The binder covered a largely helical surface on a CopG-like ribbon-helix-helix domain-containing protein from Chloroflexota. This patch mixes small, nonpolar side chains with charged ones and takes in neighboring loops. All structures and binding effects described here were computed, not measured.

Target sequence: MANTSVTIELPKTTFQQLQFVARKQHRSVPDVLKDILLKELPGLASLPYDVQSELAAFPDLSDDVLWLLARSALSKAQQEYLSGLNREAQRRPLSAEEKARQQALIDAYDRVLARRAQAAALLKTRGYDLSNPAVLQ

Starting minibinder: MIFWFSNPEEMKEALRKLSSLSPDEYPFEFREMIVQFVVLFPKITVLHFISFLKKLESKFEEGLKSGKLDVEEIIEEIEKFLKKYE

The two are predicted to dock like this:
């Protein structure tokens, strides 16, 4: 897994402000800057941190791998089990065990969905035409 | 995936068709549409779409328990979300 580097020029007063904050917090300027950027960007706060870290690595992946991810799906067995729990929830309250299983399957579905959406967004940025839904099947 | 759209007007029609599905199917179909949202709305990041989906999660749960999804309320929430980036 590889990080991406970028070099930016900052106004002198902005850099001095970063130095002041870093000194008060006993941190390096790059660390303070990273922290500010990560806190100010809209995040995947509703996703587990390990999924967010995984998505951040997707820009380094080849087109072939991105297409694989963009076409991925929760397994058929998992989808059928979740669908069955959702149908039962319409008939009766689910037990605590059933609700925990349902939530785990929803979480798994959402992790796959996040990977698909990130891969599709990157493919679009790389110039592929994703306006036709058949390319994602 | 039963419903597909390639522009914002088709998107609203696809969302209204959710009312023709049983409530156990609504969350799946909406989730499948998120990739289409990413394609259609390039000013909105994947992070924003996923966070927005999580905000709607309680409405999906209410729909499952009640047997009825308030699709027009969901469309209103989506339109408000998209307006922030237009």
């Amino acid at each position: 897994m590889a990080n991406t580097s970028v070099t930016i020029e900052l106004p002198k007063t902005t850099f001095q402000q970063l130095q002041f904050v870093a000194r008060k917090q006993h941190r390096s300027v790059p660390d303070v800057l990273k922290d500010i950027l990560l806190k100010e960007l809209p995040g995947l706060a509703s996703l587990p941190y390990d999924v967010q870290s995984e998505l951040a690595a997707f820009p380094d992946l080849s087109d072939d791998v991105l297409w694989l991810l963009a076409r991925s799906a929760l397994s058929k067995a998992q989808q059928e089990y979740l669908s069955g729990l959702n149908r039962e929830a319409q008939r009766r309250p689910l037990s605590a065990e059933e609700k925990a299983r349902q939530q785990a399957l929803i979480d798994a579905y959402d992790r796959v969905l996040a990977r698909r959406a990130q891969a599709a967004a990157l493919l679009k940025t790389r110039g592929y035409d994703l306006s036709n839904p058949a390319v994602l099947q | 995936m039963i419903f597909w759209f390639s522009n914002p007007e088709e998107m609203k029609e696809a969302l209204r068709k959710l009312s023709s599905l049983s409530p156990d199917e609504y969350p799946f179909e909406f989730r499948e549409m998120i990739v289409q949202f990413v394609v259609l709305f390039p000013k909105i990041t994947v992070l924003h779409f996923i966070s927005f989906l999580k905000k709607l999660e309680s409405k999906f749960e209410e729909g499952l328990k009640s047997g009825k999804l308030d699709v027009e309320e969901i469309i209103e929430e989506i339109e408000k979300f998209l307006k922030k980036y237009e």

The binder's second helix lay along the target from Tyr109 to Lys124, and its third reached toward the target's Gly43 and Leu47. Each variant was built on, and compared with, the best design so far, called the parent.

## Variant 1

With I34L, L47N, I50Y and K65E, the modelled interaction got stronger, and this became the parent. In the third helix, Asn47 hydrogen-bonded to the backbone of the target's Leu47. Ile50 had touched only that leucine, whereas the larger Tyr50 also reached Ser46 and Asp110. Position 34 lost contact with Leu113, and Glu65 removed a possible repulsion from the target's Lys99. No substitution can be credited alone.

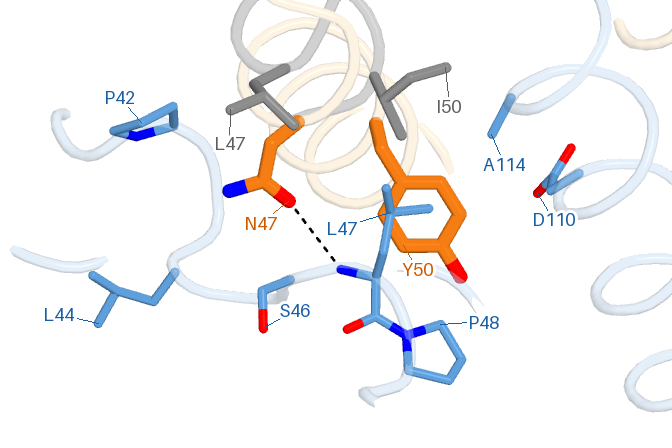
I50Y and L47N near target Ser46, Leu47 and Asp110, with old side chains gray, new ones orange and target residues blue. These views use one predicted model apiece and draw its polar contacts as dashes; a bond that most other predictions lack is treated as absent in the text.

## Variant 2

V38A, V39I and F49A made the design more likely to bind, by the model, and were kept. In the second helix, Ala38 retained contact with the target's Ala117, while Ile39 kept its backbone hydrogen bond to Lys124 and added Ala120. Position 49 stayed off the interface. The binder may have settled closer, since its Tyr50 now hydrogen-bonded to the target's Asp110.

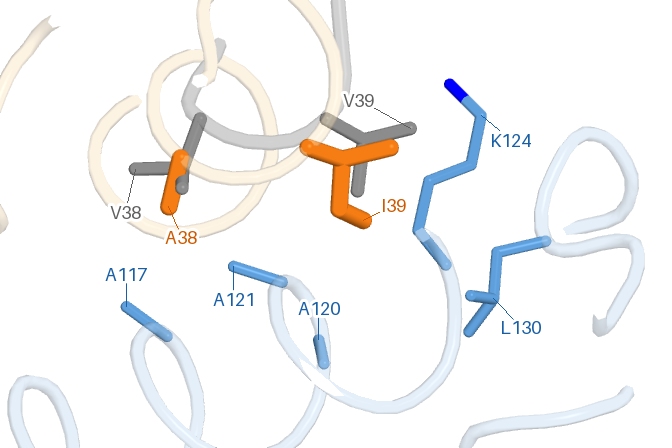
V39I and V38A beside target Ala117, Ala120 and Lys124.

## Variant 3

Combining M11F, S19A and D24Q gave what was expected to be a weaker binder. The two first-helix positions had no lasting target contacts. In a binder loop, Asp24 had hydrogen-bonded to the target's Ser83 and formed a salt bridge with Arg87. Neutral Gln24 only grazed Asn86 and Gln90, so the lost charge pair is a plausible cause.

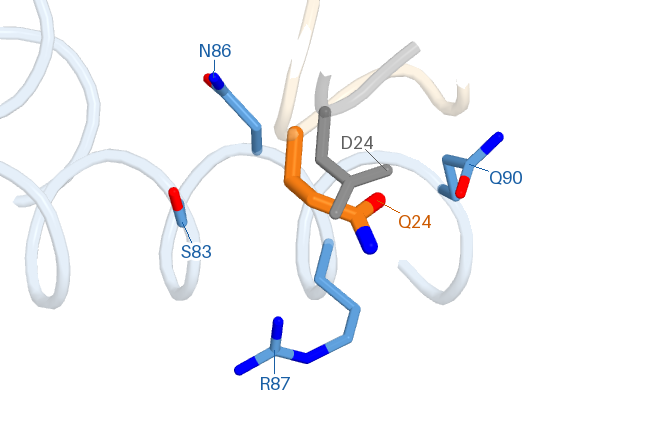
D24Q among target Ser83, Asn86, Arg87 and Gln90.

## Variant 4

The loop substitutions F3L, W4R and T45P strengthened the modelled interaction and were carried forward. Arg4 kept tryptophan's contact with the target's Pro133 but lost those with Ser131 and Leu136. Positions 3 and 45 remained off the interface, while the binder's Pro42 newly met the target's Ala121. These contacts do not readily explain the gain.

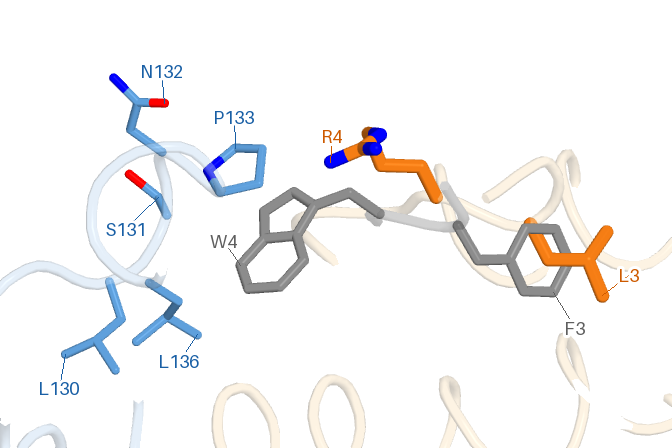
W4R and F3L near target Ser131, Pro133 and Leu136.

## Variant 5

P42E and K54Y left the design less likely to bind, by the model. Glu42 preserved proline's contacts with the target's Ala121 and Lys124 and even added a salt bridge to the lysine. Tyr54 touched the target's Ala45, as Lys54 had. The contacts leave the decline unexplained, though losing proline may have loosened the binder's loop.

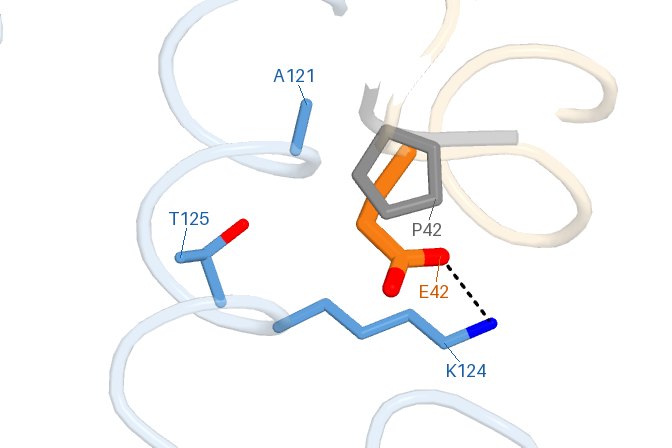
P42E beside target Ala121, Lys124 and Thr125.

## Variant 6

After L34I, V35D, P42I and Y50R, the modelled interaction was far weaker. The binder could not be placed reliably, so its new contacts are unknown. The parent's Leu34 and Val35 had both rested against the target's Ala117, a poor neighbor for aspartate's charge. Losing the binder's Pro42 or the Tyr50 ring may also have hurt.

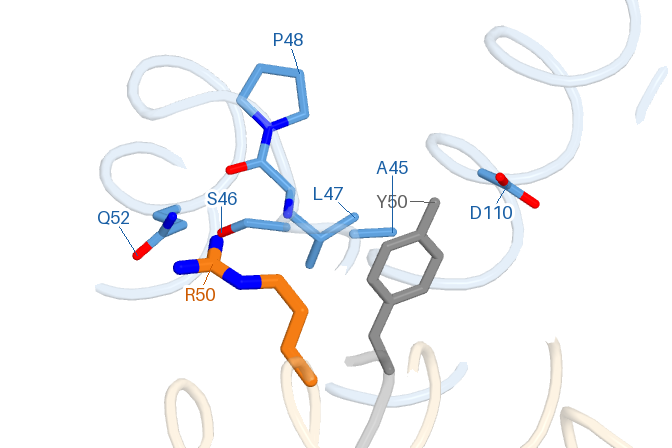
Y50R near target Ser46, Leu47 and Asp110, laid onto the parent's pose.

## Variant 7

P23N, V35L, I39Y and Y50M together were expected to make a much weaker binder. Leu35 and Tyr39 added contacts with the target's Leu113 and Ser131, respectively, while Asn23 loosened its hold on Gln90. Met50 touched only Asp110, without tyrosine's hydrogen bond. The binder's Asn47 and Ser51 also lost their bonds to the target backbone, suggesting that the third helix had slipped.

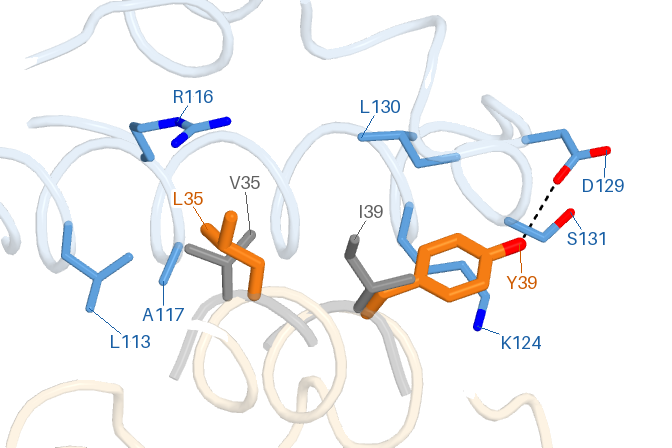
I39Y and V35L near target Leu113, Ala117, Lys124 and Ser131.

## Variant 8

By the model, R31P, E32A, A38W and Y50L made binding far less likely, and no dependable complex emerged. The parent's Arg31 and Glu32 had formed salt bridges with the target's Asp110 and Arg116, which neither replacement could do. Proline also disrupts helices, tryptophan may have crowded the target's Ala117, and leucine lacks Tyr50's hydroxyl.

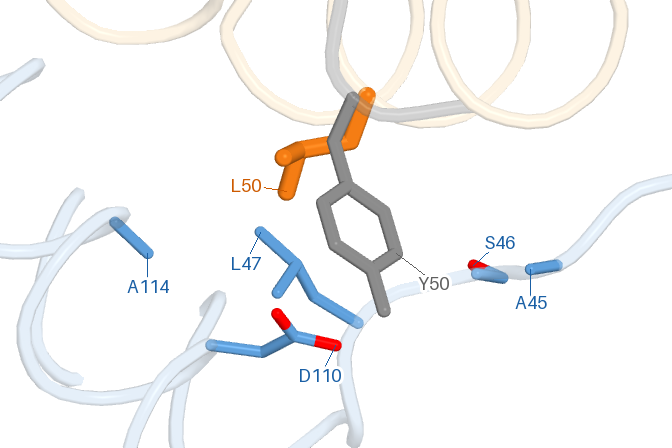
Y50L near target Ser46, Leu47 and Asp110, laid onto the parent's pose.

## Variant 9

L40A and K54R produced what was expected to be a stronger binder, which became the parent. Position 40 had no lasting target contact, and Arg54 merely brushed the target's Pro42, where lysine had rested against Ala45. Any benefit was perhaps indirect: the binder's Ser6 now reached the target's Ser131, and its Ala38 reached Ala121.

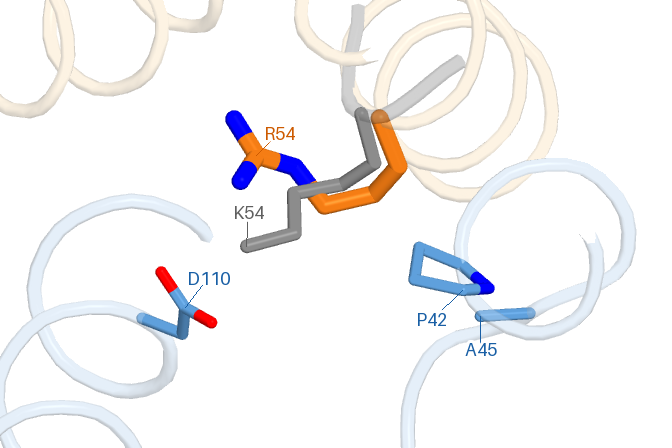
K54R near target Pro42, Ala45 and Asp110.

## Variant 10

The modelled interaction weakened sharply with F28T, I39E and R54F, and the binder's position became uncertain. In the second helix, Phe28 had spanned the target's Leu82, Ser83 and Tyr109, probably too broad a patch for threonine. Glu39 would also bring a charge to where isoleucine had met the target's nonpolar Leu130.

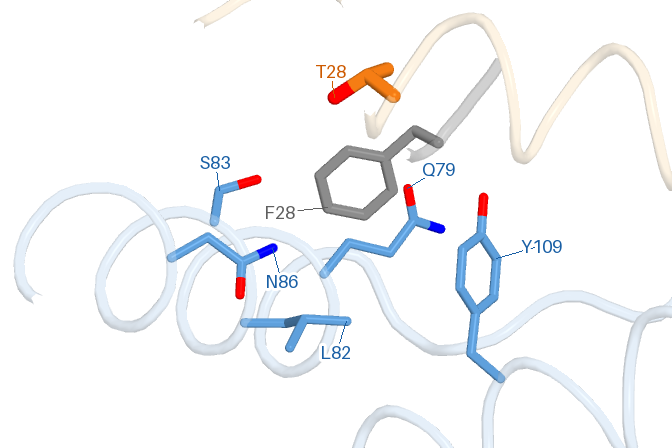
F28T near target Leu82, Ser83 and Tyr109, laid onto the parent's pose.

## Variant 11

A design carrying S6G, P23L, D24A and K55R was far less likely to bind, by the model. Leu23 still touched the target's Gln90, but Ala24 traded aspartate's contacts with Arg87 and Gln90 for Asn86. Gly6 lost the target's Ser131, and Arg55 only skimmed Gly43. Several small losses may have added up, alongside greater loop flexibility.

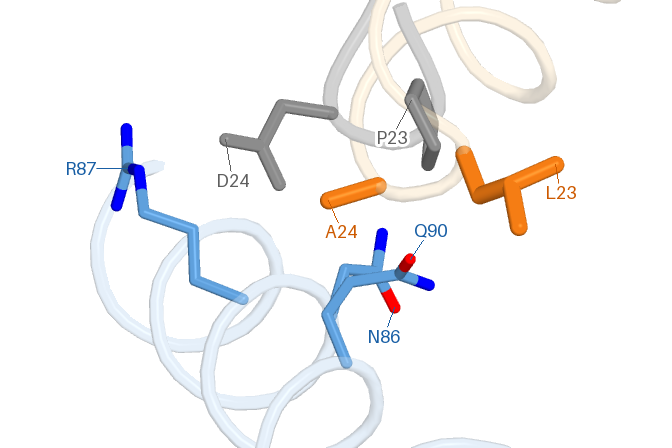
D24A and P23L beside target Asn86, Arg87 and Gln90.

## Variant 12

Y50W, R54N, S58T and E65K weakened the modelled interaction. Trp50 covered the same target residues as tyrosine but made no hydrogen bond to Asp110. Thr58 lost serine's bond to the backbone of the target's Lys39, while positions 54 and 65 still had little or no contact. The two missing hydrogen bonds could account for the decline.

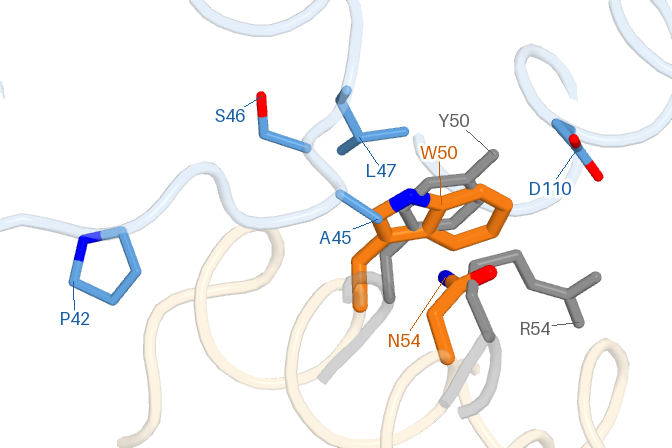
Y50W and R54N near target Ala45, Ser46, Leu47 and Asp110.

## Variant 13

With E32D, P42D, N47Y and K55V, the design was expected to be a far weaker binder. Asp32 still hydrogen-bonded to the target's Tyr109 but, perhaps being too short, lost the Arg116 salt bridge. Tyr47 gave up asparagine's bond to the target backbone, and Val55 lost Gly43. Asp42 left the target's Ala121, and its new hydrogen bond to Thr125 apparently did not compensate.

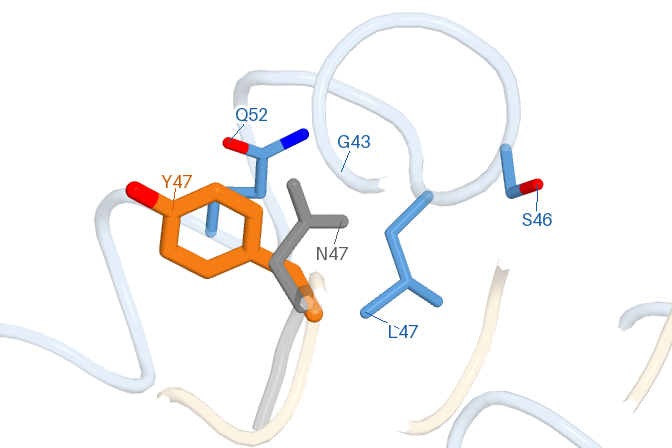
N47Y near target Ser46, Leu47 and Gln52.

## Variant 14

L34M and Y50I made the modelled interaction much weaker. Met34 kept the target's Leu113 but lost Ala117. Ile50 reached only the target's Ala114, abandoning Ser46, Leu47 and Asp110. The binder's Glu32 also lost its hydrogen bond to Tyr109, so both contacting helices seem to have been disturbed.

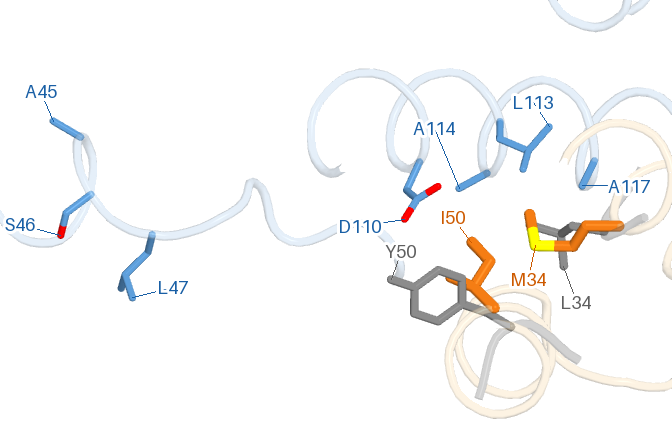
Y50I and L34M near target Leu47, Asp110, Leu113 and Ala114.

## Variant 15

Binding became far less likely, by the model, with S6D, D24Y, L34N and S58N. Tyr24 lay against the target's Asn86, Ala89 and Gln90, but lost Arg87 and the hydrogen bond to Gln90. Polar Asn34, probably ill suited to its nonpolar surroundings, lost the target's Ala117. Both serine replacements lost their target contacts.

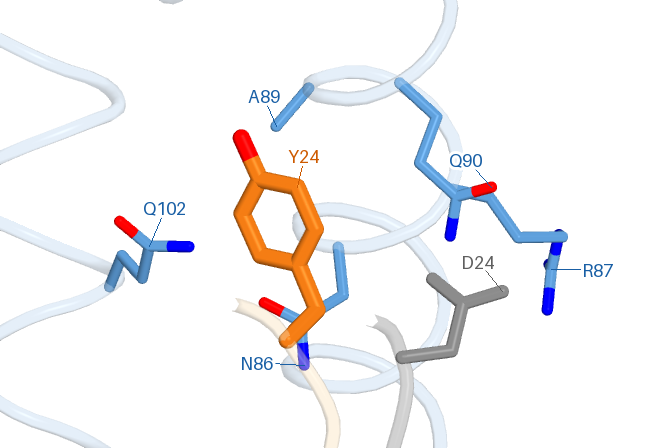
D24Y among target Asn86, Arg87, Ala89 and Gln90.

## Variant 16

E32K, L34E, V35A and Y50F yielded what was expected to be a much weaker binder, with no trustworthy placement. Lys32 would face the target's like-charged Arg116, and Glu34 its nonpolar Leu113. Ala35 offers less surface than valine, and Phe50 lacks the hydroxyl that could bond to the target's Asp110. Any of these might have contributed.

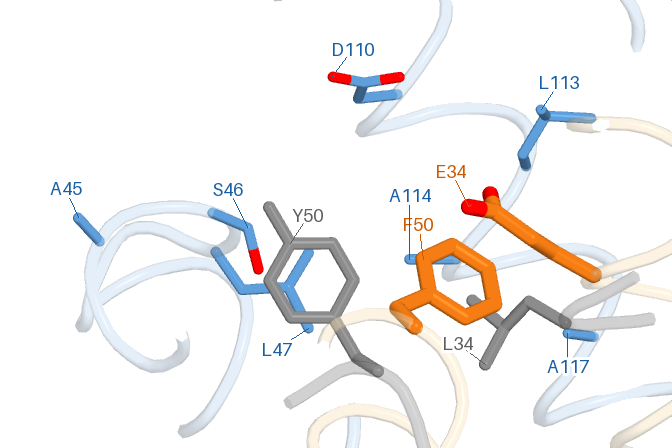
Y50F and L34E near target Leu47, Asp110, Leu113 and Ala117.

## What the target wants

Variant 9 was the best overall, combining the substitutions of variants 1, 2, 4 and 9. It had a confidently modelled interface and was expected to be a far stronger binder than the start.

Final sequence: MILRFSNPEEMKEALRKLSSLSPDEYPFEFREMLVQFAIAFPKIPVNHAYSFLRKLESKFEEGLESGKLDVEEIIEEIEKFLKKYE

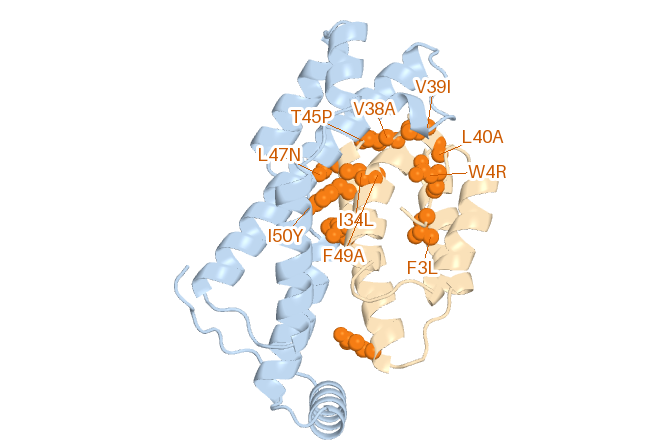
The final complex, with the target pale blue, the binder pale orange and side chains that differ from the start as orange spheres.

Because substitutions came in groups, preferences at single positions are inferences. The predictions favor a nonpolar face on the binder's second helix: aromatic Phe28 against the target's Leu82 and Tyr109, then Leu34, Val35, small Ala38 and Ile39 along the surface from Leu113 to Leu130. Beside that face, the binder's Arg31 and Glu32 complement the target's Asp110 and Arg116.

On the third helix, they favor Tyr50, whose ring covers the target's Ser46 and Leu47 while its hydroxyl can bond to Asp110. Every variant that replaced it fared worse. The binder's nonpolar Val46 sits against the target's Ala114 and Ala117, and its small, polar Asn47, Ser51 and Ser58 bond to the target backbone. In the binder's loops, Asp24 suits the target's Arg87 and Gln90, and Pro42 fits against Ala121.

The predictions argue against putting charges on the nonpolar face, introducing proline into the second helix, disturbing the two charge pairs, or trading hydrogen bonds for extra bulk.